A nanobody against Caenorhabditis elegans profilin-1

We start with a nanobody modelled against profilin-1, an actin-binding protein from Caenorhabditis elegans. It lies across several target strands and the neighbouring loops and helices. Every structure and outcome here is a computational prediction, and none comes from an assay.

The target sequence is: MSGWNAYIDTMTAAAPSIKRCAIVGAADGSVWARTEADNVFKASEEELKTFVALFNDVTQVPAKGADIEGVHYVVPRTEESLIFGKKENTGFFAVKTKSAVLIAVYEGPNEVAAQVRKAVESMQTYLNNAGY

The starting nanobody is: EVQLVESGGGLVQPGGSLTLSCAASGFTFDDYALAWYRQAPGKKRELVAGISSGGDTVYADSVKGRFTISRDNAKNSVYLQMNSLRAEDTAVYYCAAPSPEGYGFDYWGQGTLVTVSS

This is the structural model for those sequences.
């Protein structure tokens, strides 16, 4: 098994509308794995540090929105371990596990959003059950 | 019951301006982000502008600098000021709000038509 990269492949296979995704450390935003090559996930470490800190109080996020890869998104609402955002025909889902934040950036209308959420939440459940 | 009612659409010449309004009811307006979407004939519905519960805004690149979203929480209303209108802005414009269980902006009004033509 090639470490965390297999989980990236699993999420992108489960939801083809995912264009880029990453697994980052929940404490500091350090990148554990990400989509590479032609679909590189290119958020800076400082942006990711700021982003994962949003999970410290998700109730404040809808008032401000969120930034990923230099793109600002409106956040319609949140849940305890879930932040999602919208801009144009794109969006993101982010979920927190014990140790990590899973981020998936997708393209498509609201109808594909449920598929993306299901893919990231399935991985959230798997990682939490594995102790991460 | 959530209701969103758009108004203010009409015919306008290129370079002109319109203000769209959306009256909202049936939910706690102040707590939610709101958005304007549009759909031109034969095209996908696209997000034009969003406004957070705290007043922070997001715009599609095609309208940035020309359109302004705003909200008036006392009137439960959201607005779209559209300036420097172009033919490609012709569309039905929809006000949208999130549902408690949805993954985006899931409640929609009936829409208001904007036609930009000479």
């Amino acid at each position: 098994m090639s470490g965390w990269n297999a989980y990236i492949d699993t999420m992108t296979a489960a939801a083809p509308s995912i264009k880029r995704c990453a697994i980052v450390g929940a404490a500091d935003g350090s990148v554990w794995a990400r989509t590479e090559a032609d679909n590189v996930f290119k958020a800076s470490e400082e942006e990711l540090k700021t982003f994962v800190a949003l999970f410290n109080d998700v109730t404040q996020v809808p008032a401000k929105g969120a930034d990923i890869e230099g793109v600002h998104y409106v956040v319609p609402r949140t849940e305890e371990s879930l932040i999602f955002g919208k801009k144009e025909n794109t969006g993101f889902f982010a979920v927190k596990t014990k140790s990590a934040v899973l981020i998936a950036v997708y393209e498509g209308p609201n109808e594909v959003a449920a598929q993306v959420r299901k893919a990231v939440e399935s991985m959230q459940t798997y990682l939490n059950n594995a102790g991460y | 019951e959530v209701q969103l009612v758009e108004s203010g659409g009409g015919l306008v010449q290129p370079g002109g301006s319109l203000t769209l309004s959306c009256a909202a009811s049936g939910f706690t307006f102040d707590d939610y982000a709101l958005a304007w979407y549009r759909q031109a004939p034969g095209k996908k519905r696209e997000l034009v502008a969003g406004i957070s519960s705290g007043g922070d805004t997001v715009y599609a690149d095609s309208v940035k600098g020309r359109f302004t979203i705003s909200r008036d929480n006392a009137k439960n209303s959201v607005y779209l000021q559209m300036n420097s209108l172009r033919a490609e802005d012709t569309a039905v414009y929809y006000c949208a709000a999130p549902s408690p269980e949805g993954y985006g902006f899931d409640y929609w009004g009936q829409g208001t038509l904007v036609t930009v033509s000479s």

Numbering runs sequentially along each chain, without an antibody scheme. In the binder's CDR2, Ser52 and Asp56 hydrogen-bond to target Ala63 and His72, respectively, while Val58 rests on the strands. Framework Asp61 forms a salt bridge with target Lys87. The CDR3 backbone hydrogen-bonds to target Arg77, and the loop's Tyr103 and Phe105 settle near target Phe93 and Val74, respectively. This design is our first reference, the running best from which each round is made and against which it is judged.

1. Ala60→Met + Ser99→Lys is predicted to be harmless but no improvement, so the reference stays. Framework Met60 leans on target Glu88 as alanine does. CDR3 position 99 bonds to target Arg77 through its backbone, which lysine also supplies.

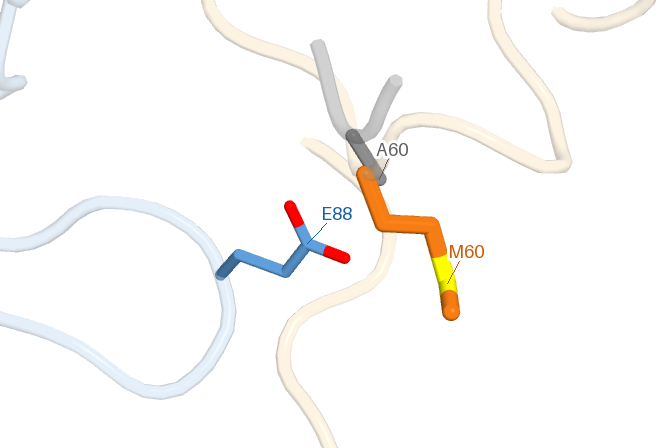
Ala60→Met beside target Glu88, with the old side chain in gray, the new one in orange and the target's residues in blue. Throughout, dashed lines are the polar contacts of just the one model drawn; the text follows the consensus of the predictions, so the two can differ.

2. Ala60→Met + Ser99→Arg is expected to reduce affinity and is dropped. The contacts with target Glu88 and Arg77 persist, so they do not explain why arginine fares worse than the equally charged lysine.

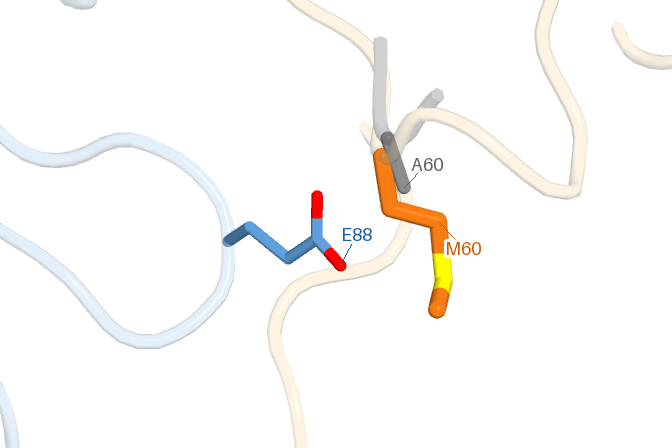
Ala60→Met next to target Glu88.

3. With Ala60→Met + Glu101→Asp + Gly102→Ser, predicted affinity falls, and the reference stands. In CDR3, residue 101 still grazes target Arg77, and Ser102 keeps the backbone bond to it. However, binder Tyr103 trades target Ala114 for Arg77 and Glu79, while binder Leu47 and Phe105 lose some packing. Replacing a flexible glycine may reshape the loop, though this round does not isolate that mutation.

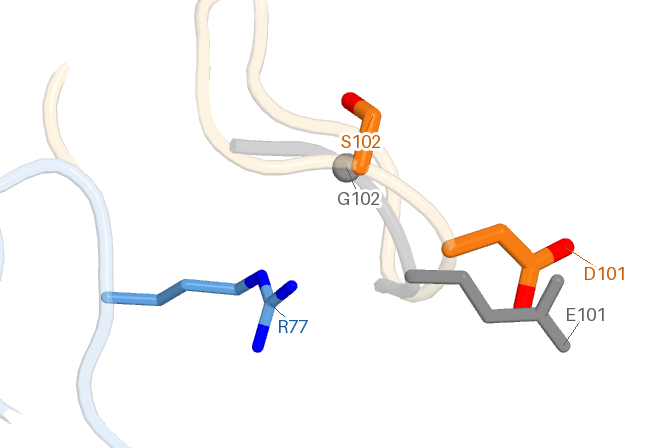
Gly102→Ser and Glu101→Asp with target Arg77.

4. Ala60→Met + Tyr103→Trp is predicted to be very harmful and is discarded. The tyrosine fits against target Phe93, Ala113, Ala114 and Arg117, whereas the mutant cannot be placed reliably. Tryptophan's double ring may be too bulky for this spot between strand and helix.

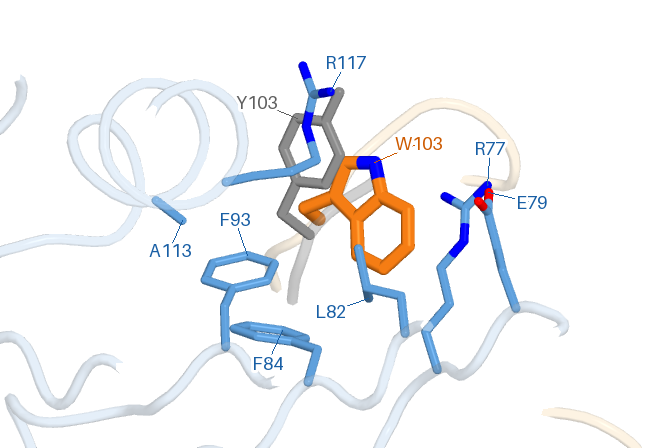
Tyr103→Trp among target residues including Phe84, Phe93, Ala113 and Arg117.

5. For Ala60→Met + Gly102→Asp, we expect reduced affinity and keep the reference. Met60 still meets target Glu88, but residue 102 loses its backbone bond to target Arg77, and binder Pro98 leaves target Pro76. Aspartate makes no salt bridge in return. Both replacements of Gly102 suggest that the loop prefers no side chain there.

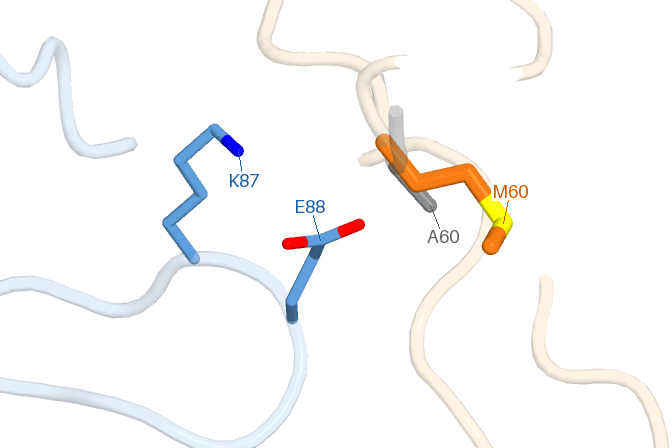
Ala60→Met with target Lys87 and Glu88.

6. Tyr32→Trp + Ala60→Met is predicted to be slightly helpful and becomes the reference. Either ring at CDR1 position 32 only brushes target Pro76, and residue 60 stays against target Glu88. The contacts leave this small gain unexplained.

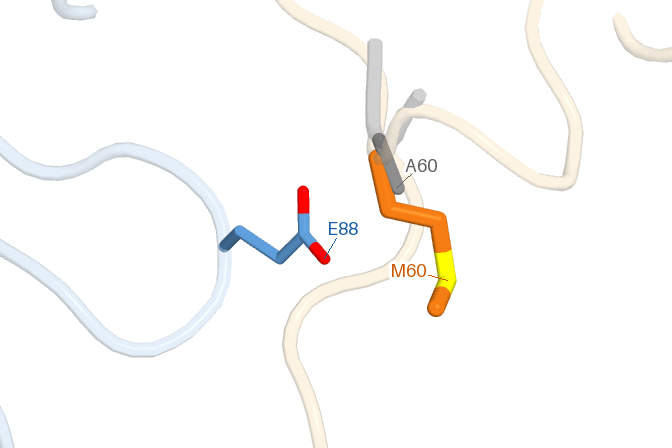
Ala60→Met alongside target Glu88.

7. Trp32→Tyr + Pro100→Tyr is expected to reduce affinity sharply and is set aside. In the reference, Trp32 skims target Pro76 and the backbone of CDR3 Pro100 bonds to target Arg77; the mutant has no dependable placement. Since the starting design accommodates Tyr32, the large ring at 100 is the likelier cause.

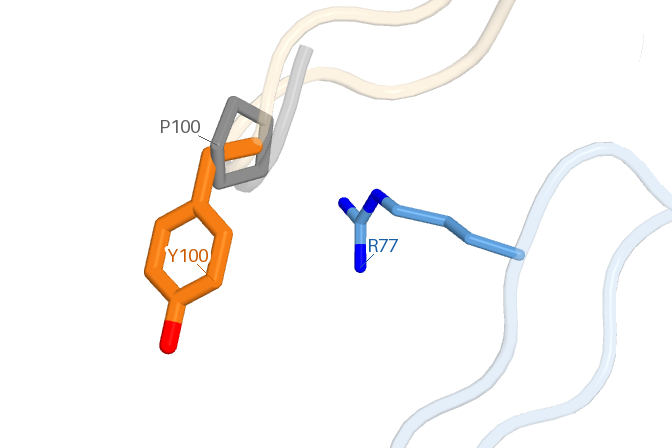
Pro100→Tyr with target Arg77.

8. Ser52→Gly + Ser53→Thr is expected to enhance affinity greatly, giving us a new reference. In CDR2, residue 52 gives up its packing and hydrogen bond with target Ala63. Thr53 takes over the bond to that residue's backbone, keeps the backbone-to-backbone bond with target Pro62 and adds packing against the proline. Glycine may make room while threonine's extra methyl improves the fit, but the credit belongs to the pair.

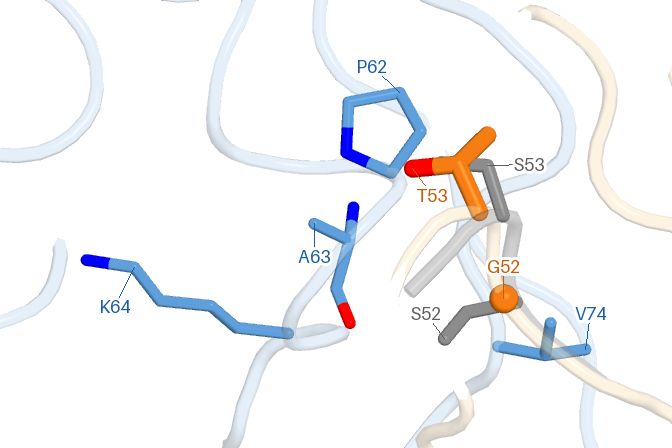
Ser53→Thr and Ser52→Gly with target Pro62, Ala63, Lys64 and Val74.

9. Asp31→Thr + Trp32→Tyr + Leu34→Met + Ile51→Val + Gly55→Asp is predicted to be helpful, and all are carried forward. In CDR1, Trp32 by now has no steady contact, whereas Tyr32 rests on target Arg77, a common aromatic–arginine pairing. Thr31 just reaches target Pro76, and residue 34 still lacks a lasting contact. In CDR2, residues 51 and 55 remain in glancing contact with target Val74 and Ala63. Tyr32 is a plausible contributor, but its effect is not isolated.

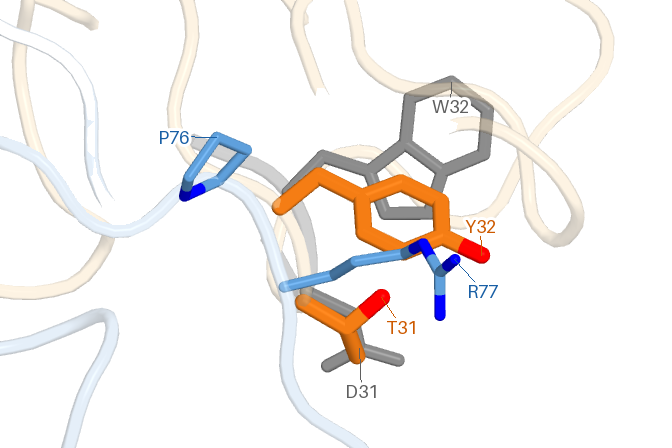
Trp32→Tyr and Asp31→Thr with target Pro76 and Arg77.

10. Ser99→Lys + Glu101→Ser leaves predicted affinity about level and is not kept. Lys99 preserves the backbone bond to target Arg77, and residue 101 stays peripheral. New bonds from the binder's backbone to target Lys87 and Arg117 may offset packing lost by binder Val58 and Tyr103.

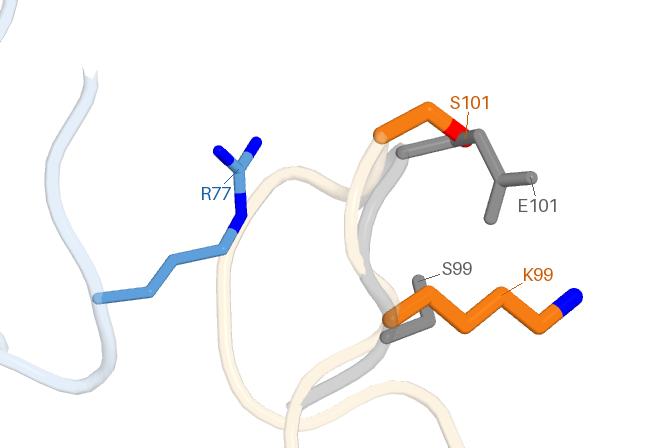
Ser99→Lys and Glu101→Ser with target Arg77.

11. Gly54→Ala + Ser99→Lys + Glu101→Ser is predicted to be very harmful, so the reference holds. CDR2 Gly54 lightly touches target Pro62 and Ala63, but the mutant yields no trustworthy pose to compare. Only alanine's methyl separates this design from the previous round's, so it appears poorly tolerated in this company.

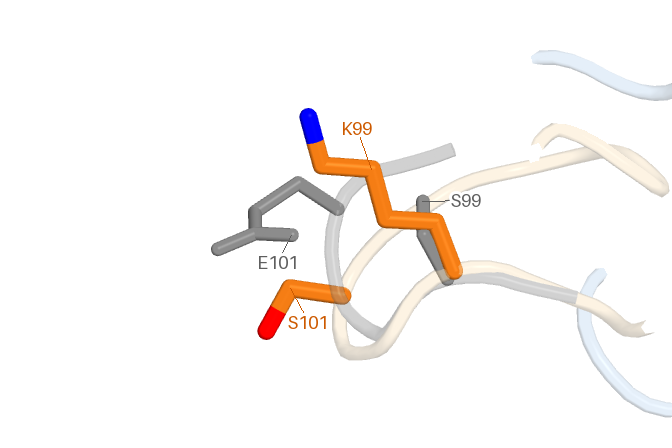
Ser99→Lys and Glu101→Ser, with the old binder laid onto the new pose.

12. Pro100→Asp + Glu101→Ser is predicted to be harmless, without displacing the reference. Asp100 keeps the backbone bond to target Arg77, Ser101 stays marginal, and binder Tyr103 gains contacts with target Phe84 and Glu121. Proline thus seems dispensable, which fits bulk being the trouble with Tyr100.

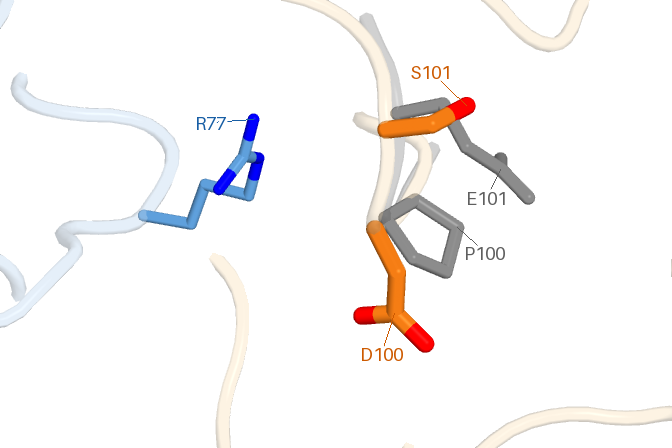
Pro100→Asp and Glu101→Ser with target Arg77.

13. From Tyr103→Ile we expect little change in affinity, and tyrosine stays. Isoleucine retains packing with target Phe93, Ala114 and Arg117 and adds Asn110 and Ala113. The tyrosine's hydrogen bond to target Arg117 goes, as does binder Phe105's to target Asn110, while binder Glu101 gains backbone bonds. Hydrophobic packing apparently matters more here than an aromatic ring.

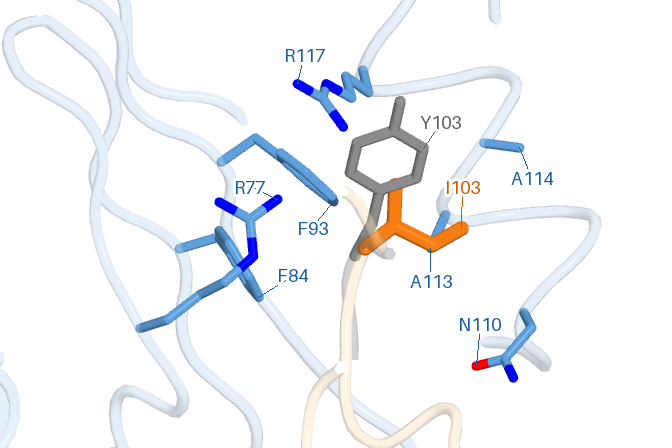
Tyr103→Ile among target residues including Phe93, Asn110, Ala113, Ala114 and Arg117.

14. Gly54→Ala alone is predicted to be neutral and is not adopted. Alanine still grazes target Ala63; binder Tyr103 loses packing against target Arg117, while backbone bonds form to target Lys87 and Arg117. The large loss in round 11 therefore seems to arise from the combination, for reasons the contacts do not reveal.

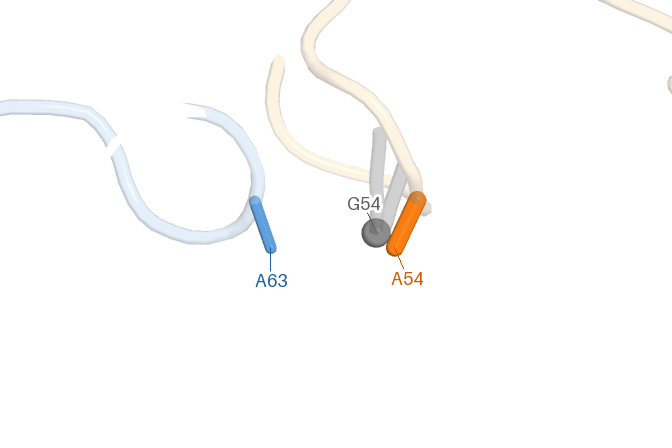
Gly54→Ala with target Ala63.

Our best design is the reference from round 9, predicted to bind far better than the start. It carries Asp31→Thr + Leu34→Met + Ile51→Val + Ser52→Gly + Ser53→Thr + Gly55→Asp + Ala60→Met, and its interface is modelled with confidence.

Its sequence is: EVQLVESGGGLVQPGGSLTLSCAASGFTFDTYAMAWYRQAPGKKRELVAGVGTGDDTVYMDSVKGRFTISRDNAKNSVYLQMNSLRAEDTAVYYCAAPSPEGYGFDYWGQGTLVTVSS

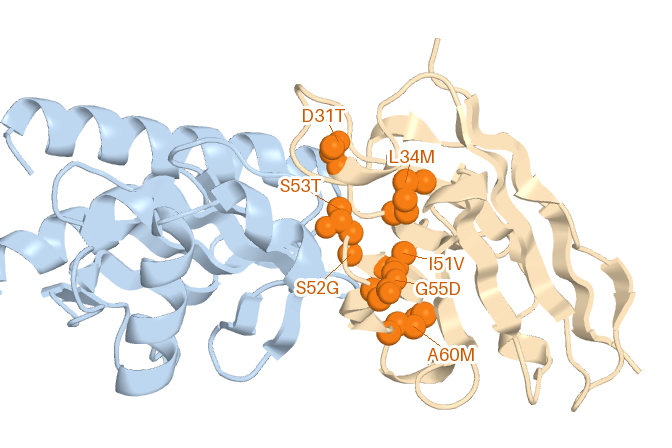
The whole final complex, with the target in pale blue, the binder in pale orange and side chains that differ from the start as orange spheres.

So what does this target want? In CDR2, the predictions favor Gly52 paired with Thr53 at target Pro62 and Ala63. The modelled interface also rests on binder residues never varied here: polar Asp56 at target His72, acidic Asp61 at target Lys87, and hydrophobic Val58 and Phe105 around target Val74.

At target Arg77, the predictions favor backbone bonds from binder positions 99, 100 and 102, with glycine at 102 and possibly Tyr32 alongside. Binder position 103 suits a hydrophobic side chain such as tyrosine or isoleucine. Although the evidence comes from combined mutations, the predictions argue against tryptophan at 103, tyrosine at 100, arginine at 99, and joining Ala54 with Lys99 and Ser101.